# Shaping a minibinder against a HEPN AbiU2-like protein

The starting design was an 87-residue helical minibinder that laid two helices against a HEPN AbiU2-like domain-containing protein from Pseudomonadota.

Target sequence: MSRFSQPLTHLIHENLSVIVTFAFSWHPLLLLRGSRFHGEWKYFDRALFKVSEQCAERACLELATFIRLLDDDEKIAEHLRQSDSDSFGQVVKKDRPNEPLYLRDLTNKIIHAQHLKWDFSVPDDPKLVCISRDPERWLRAEIQVVALVAFCGQLIA

Starting binder sequence: MSRRFRKLSKEEREKNVRAYVKEFRQLVRQLIQLLEELAEEIGSKDGDIIIIIVIVIILPPPGRGNPMETVKFLIRILERILRRFRR

Computed backbone of the complex, before any changes:
Amino acid sequence: MSRFSQPLTHLIHENLSVIVTFAFSWHPLLLLRGSRFHGEWKYFDRALFKVSEQCAERACLELATFIRLLDDDEKIAEHLRQSDSDSFGQVVKKDRPNEPLYLRDLTNKIIHAQHLKWDFSVPDDPKLVCISRDPERWLRAEIQVVALVAFCGQLIA
Amino acid sequence: MSRRFRKLSKEEREKNVRAYVKEFRQLVRQLIQLLEELAEEIGSKDGDIIIIIVIVIILPPPGRGNPMETVKFLIRILERILRRFRR
């Protein structure tokens, strides 16, 4: 019996939909923001997109939690370690080489981050950035959103 | 567990996601173009309100359904509205 009224995979899908919509509509919406949100609407632009960003951040936290619960039940991280293709990005550390980011650590970085940020500087490679509370241990985790979506797609398919 | 992960490599799965993203972004751009055209037909103030409503629909509150189908649905509605204004 599920701990929730819905299966974990459905809860993952709901949060994934929020993340996908925000992250992948961001660049197309920049054009509209430039052409329409001026004059009396210009302060609304900032408020609207800030709320959407906050919703996407909350969806990331929920997603990480539900992935963690699913992994506890099904040992997904253990299965993925048998494959070199399970990295989701990198952990940046002070004065040390970057380390690959694996599933269990991915969920830890999202849940325990001081705050979450988005990096849309490369349009085809949006990143979720988890800022560390403890910079002596790690500075930030950079999560490839495409990799996260591809992994979650396998869970809900 | 094996059924979830045995058919496609990580590279193939990510390629499929990138193809999905390309299509999604194309549809969002098409939706934006239709909104711009509708705003021209209606007048700037009423058009701005419609654009804001559609953006609120696109940008997520929690619990949204399928993003691709939502954008396709909005495109179909806007195309019908535009045809009525241009007749």

Binder helix 1 ran from target Q154 and V146 across target F24 and P28, with a salt bridge from binder R25 to target D124. Helix 2 set I51, I52, I55 and L59 against a largely hydrophobic surface that included target L32, F37, W41, L48 and F49.

All structures and binding changes described here were computed, not measured. Each variant was compared with the parent sequence, the best design up to that point.

## Helix 1 and the surrounding contacts

In a word, the prediction for E14->R + F24->L + L59->H was worse, and by a wide margin. In the parent, binder E14 lay against target V146 and A147, binder F24 against target F24 and S25, and binder L59 against target F49 and S52. The variant could not be placed reliably on the target, and no single edit could be blamed.

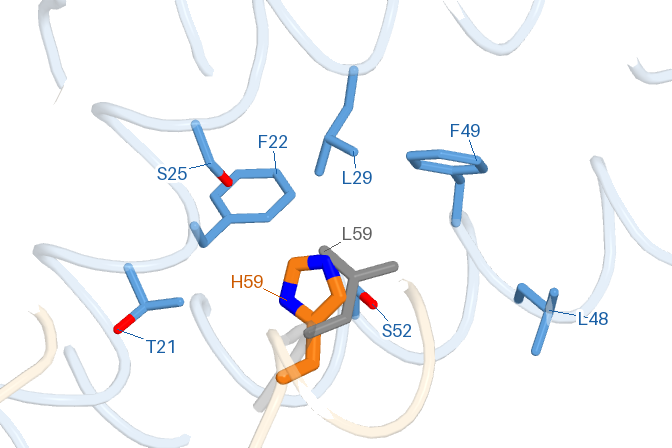
L59->H near target L48, F49 and S52, with the old side chain gray, the new one orange and target residues blue. The close-ups each come from a single predicted structure, whose polar contacts are dashed; some don't hold up in repeat predictions, and the text doesn't count them.

The thing to know about F5->L + F24->Y + R25->K was that it left the predicted interaction about the same. Binder L5 kept the contact with target H79 and added I76 and Q154. Binder Y24 still met target F24 and hydrogen-bonded to S25. Binder K25 preserved the salt bridge to target D124 but lost the hydrogen bond to the target F24 backbone. Gains and losses may have balanced.

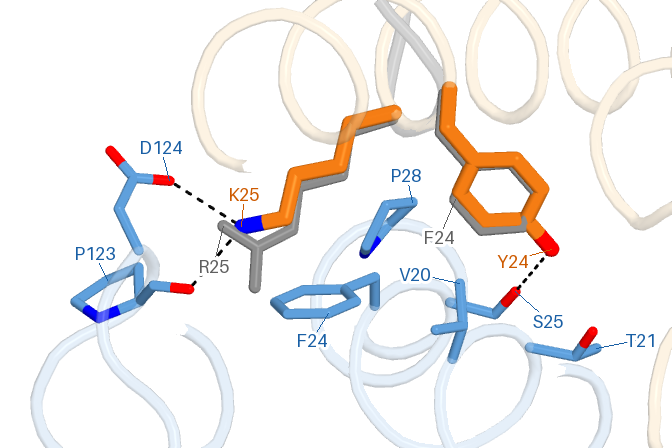
R25->K and F24->Y near target F24, S25, P28 and D124.

The R13->T + F24->Y + R29->D variant's modelled grip was looser than the parent's. Binder T13 retained the hydrogen bond to target Q154, Y24 rested on target F24 and S25, and D29 only grazed target P28, as the arginine had. These sites explained little, though elsewhere binder E14 left target V146 and binder D48 lost its hydrogen bond to target W41.

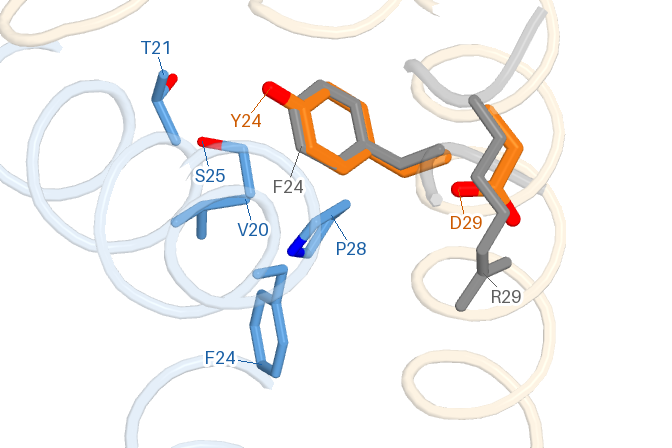
F24->Y and R29->D near target F24, S25 and P28.

Following F5->Y, the binder was expected to hold the target about as tightly as the parent did. The ring, in the binder's N-terminal loop, stayed on target H79 and also reached I76. The added hydroxyl apparently offered little there.

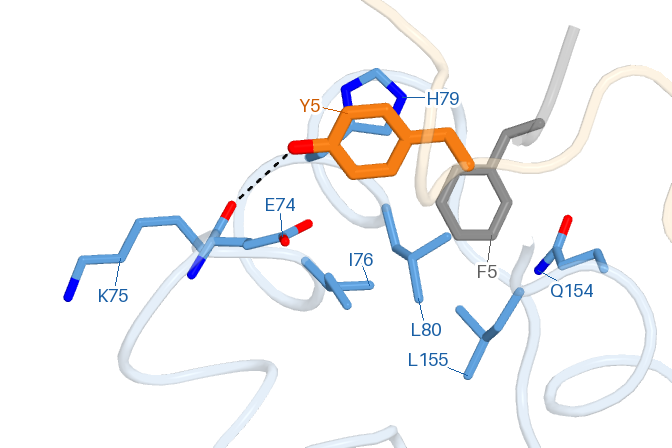
F5->Y near target I76, H79 and L80.

For R13->H + F24->L + G65->K, the computed verdict was much worse. Binder R13 had hydrogen-bonded to target Q154, F24 had met the target's own F24, and the G65 backbone had bonded to target S17. No dependable bound structure emerged. This was another poor result involving F24->L, which cast suspicion on losing the ring without isolating it.

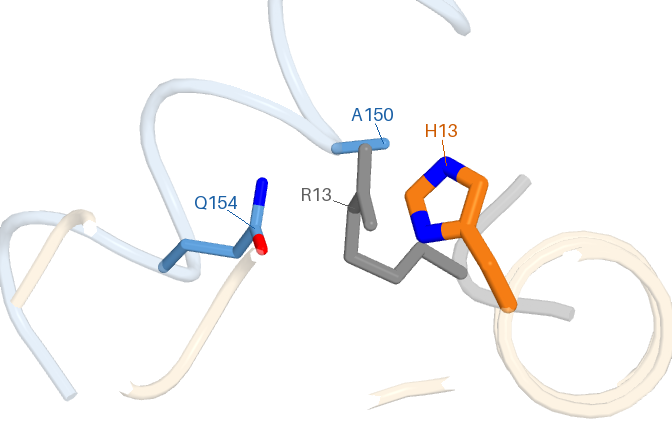
R13->H near target A150 and Q154, with the variant laid onto the earlier design's pose.

F5->E + E14->N + R29->H weakened the predicted interaction. Binder E5 found no lasting partner in place of target H79, and N14 only brushed target V146 and A147. Binder H29 settled more closely on target P28, but that probably did not make up for the lost packing.

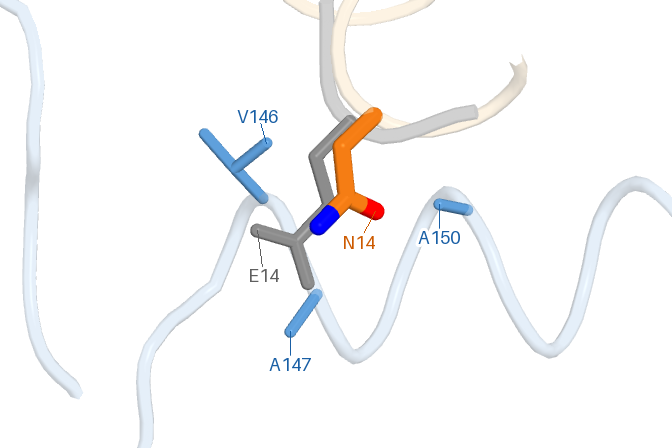
E14->N near target V146, A147 and A150.

## Helix 2 beside target R36 and W41

The D48->Q variant's predicted grip was tighter than before. The binder's aspartate had formed a salt bridge with target R36 and a hydrogen bond with W41. Glutamine gave up both, bonding instead to the R36 backbone and packing against R36 and W41. The longer, neutral side chain seemingly fitted better, a reminder that a salt bridge is not always the best use of a position. This variant became the parent sequence.

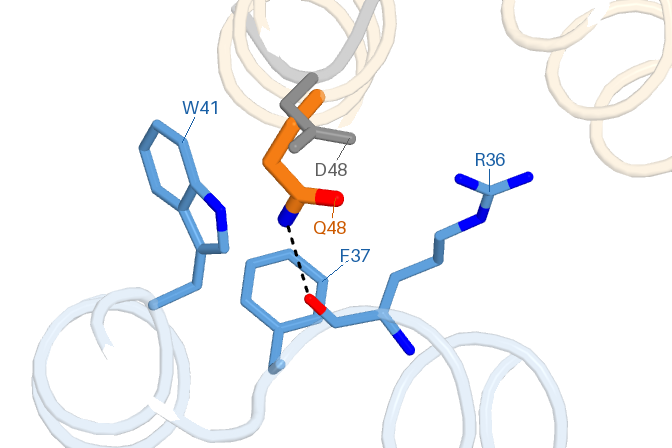
D48->Q near target R36, F37 and W41.

## Along helix 1 and the end of helix 2

With K10->Y, the binder was predicted to bind about as tightly as its parent. Tyrosine leaned on target D86 just as lysine had, suggesting that positive charge mattered little at this position.

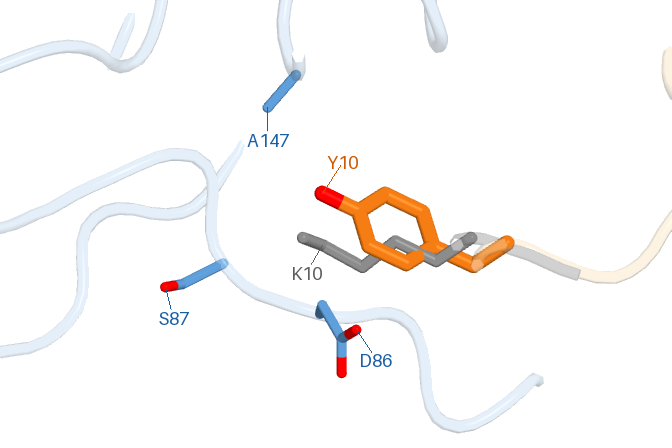
K10->Y near target D86, S87 and A147.

The one-word forecast for R25->K was worse. Lysine kept the salt bridge to target D124 and the packing on target F24, but lost arginine's contact with P28 and its hydrogen bonds to the backbones of target F24 and P123. Arginine's branched tip can serve several partners at once, which probably mattered here. In the earlier, neutral combination, lysine had retained the P28 and P123 contacts, and the accompanying edits may also have compensated.

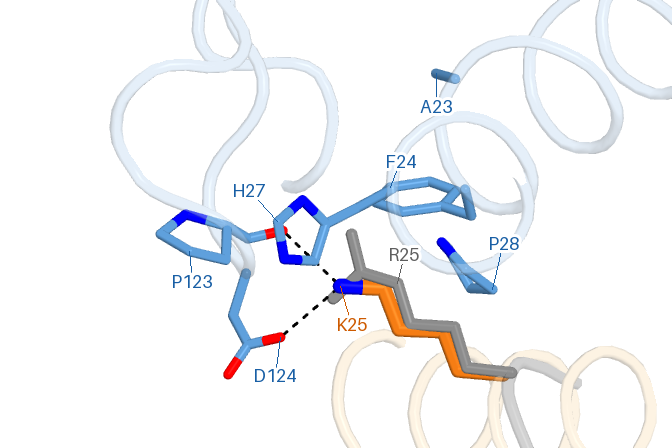
R25->K near target F24, P28, P123 and D124.

F24->M + I52->A + L59->A greatly weakened the modelled interaction. Binder I52 had nestled against target F37, W41, F44 and L48, and binder L59 against F49 and S52. Both were cut back while binder F24 lost its ring, and the complex could no longer be modelled with confidence. Losing so much hydrophobic surface together was a plausible cause.

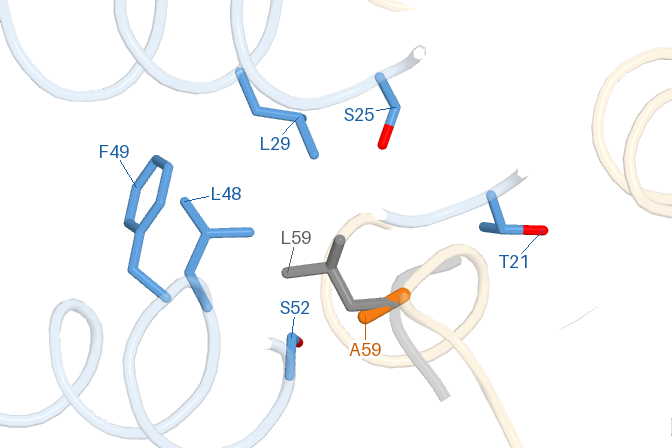
L59->A near target L48, F49 and S52.

The E14->K variant's expected grip was looser than the parent's. Glutamate had packed on target V146 and A147, whereas lysine left them and only skimmed target D86. Binder R18 also lost the hydrogen bond it made to the target D124 backbone in this parent. Glutamate's value seemed to lie in its fit, and perhaps in steadying R18 a helical turn away.

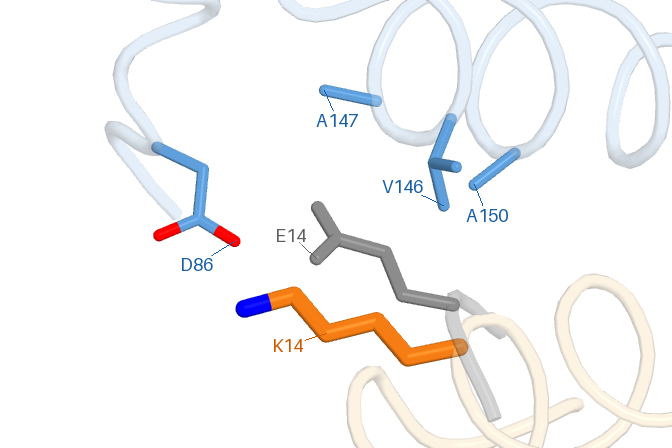
E14->K near target D86, V146 and A147.

After V21->N, the binder was predicted to bind far less tightly. Binder V21 had pressed against target F24, and with asparagine there no credible binding pose remained. A polar amide against this aromatic ring would probably shed water without gaining hydrogen bonds in return.

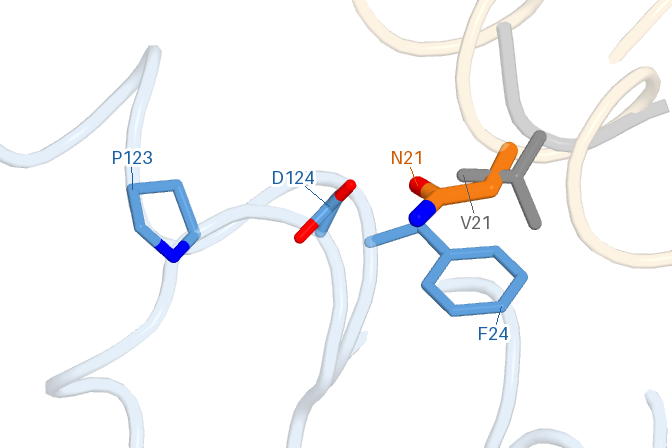
V21->N near target F24, P123 and D124.

The prediction for R18->F + V21->I + L59->S came down to much worse. Binder F18 held neither of arginine's partners, target V146 and the D124 backbone. Binder I21 still touched target F24, while S59 traded packing on target F49 and S52 for a hydrogen bond to S52. Positions 18 and 59 were the likelier culprits, though their effects could not be separated.

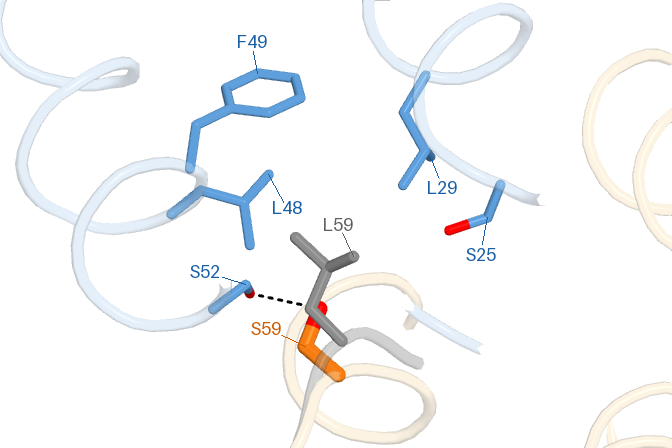
L59->S near target L48, F49 and S52.

R18->K on its own sharply weakened the computed interaction. Lysine preserved the charge, but lost the hydrogen bond to the target D124 backbone and scarcely reached V146. Arginine's length and shape therefore seemed to count for more than its charge.

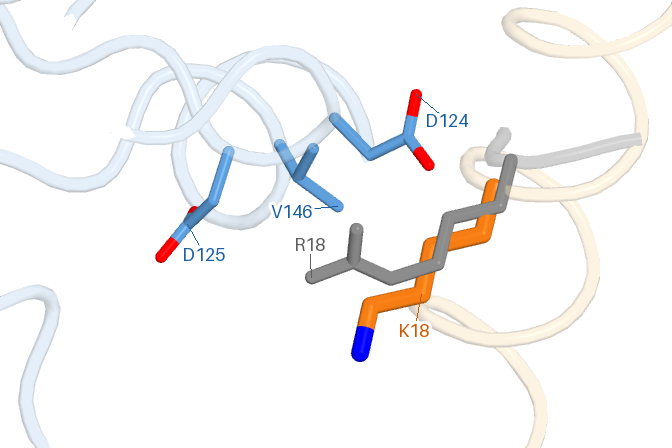
R18->K near target D124, D125 and V146.

## The loops and the hydrophobic face

The R3->H + R4->T + I32->D variant's predicted grip was far looser than before. Binder R3 had formed a salt bridge with target E74 and a hydrogen bond to the I156 backbone, while R4 made only glancing contact. Binder I32 had sat among target P28, L29 and L32. The variant had no trustworthy pose. A carboxylate in that nonpolar patch was a likely burden, although losing R3 may have contributed.

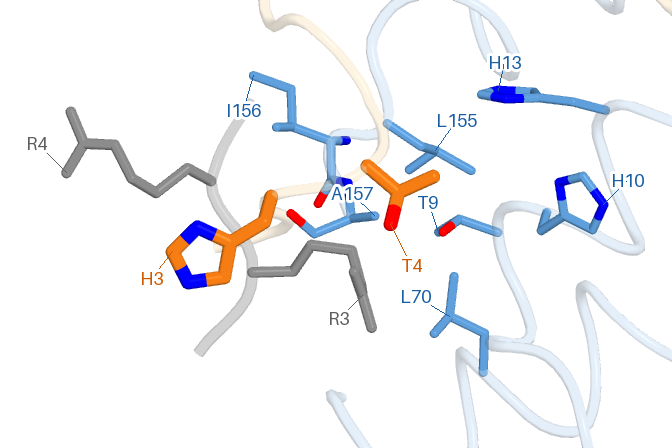
R4->T and R3->H near target L70, L155 and I156, with the variant laid onto the earlier design's pose.

Following F5->Y + V21->L + P60->F, the binder was predicted to bind much more tightly. Binder L21 kept target F24 and extended to P126. Binder P60 had made no persistent contact in the parent, but F60 packed on target L48, V51 and S52. Binder V17 and Y20 also closed onto target F24. Binder Y5, by contrast, gave up packing on target I76, H79 and L155 and only grazed Q154. Since F5->Y had earlier been neutral alone, the larger hydrophobic side chains at 21 and 60 probably supplied the gain, in unknown shares. All three edits were kept.

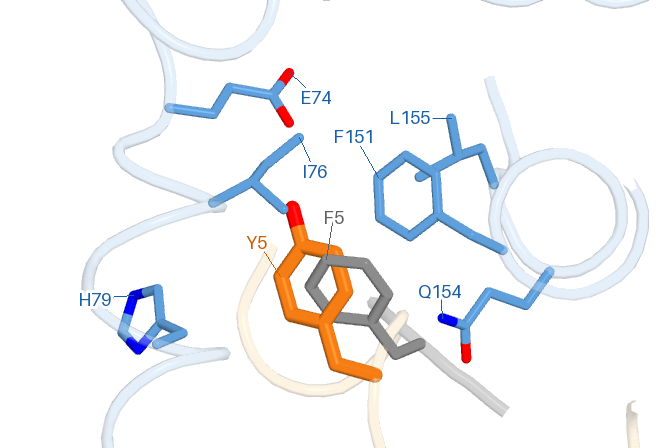
F5->Y near target I76, H79, Q154 and L155.

## What the target asks of a binder

The best design carried F5->Y + V21->L + D48->Q + P60->F. Its interface was modelled with confidence, and its predicted binding was far better than that of the starting design.

Final binder sequence: MSRRYRKLSKEEREKNVRAYLKEFRQLVRQLIQLLEELAEEIGSKDGQIIIIIVIVIILFPPGRGNPMETVKFLIRILERILRRFRR

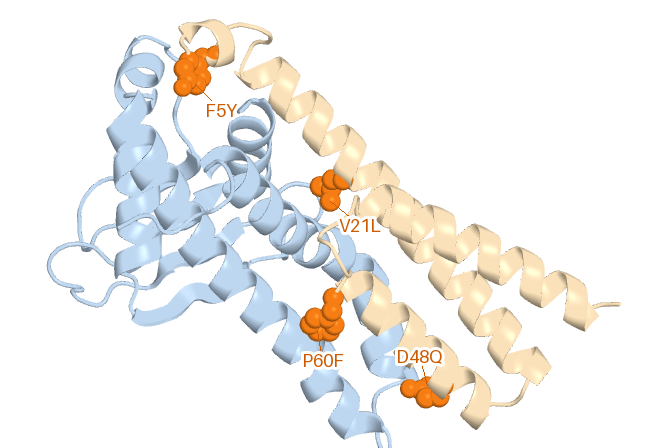
The whole final complex, with the target pale blue, the binder pale orange and side chains that differ from the start as orange spheres.

The predictions favored broad hydrophobic coverage of two target surfaces. Around target F24, that meant a nonpolar residue at binder position 21, leucine in the best design, and probably an aromatic ring at 24. From target L29 through F37 to V51, it meant binder I32, I52, L59 and F60, although these were only tested in combinations.

Among the binder's polar positions, the predictions favored arginine at 18 and 25 to engage the target's P123–D124 loop, glutamate at 14 against target V146 and A147, and glutamine over aspartate at 48 beside target R36 and W41. Position 10 tolerated tyrosine, and position 5 tolerated other large, uncharged side chains.

The predictions argued against putting polar or small residues on the hydrophobic face, against positive charge at binder position 14, and against assuming that lysine can replace an arginine that hydrogen-bonds to the target's backbone.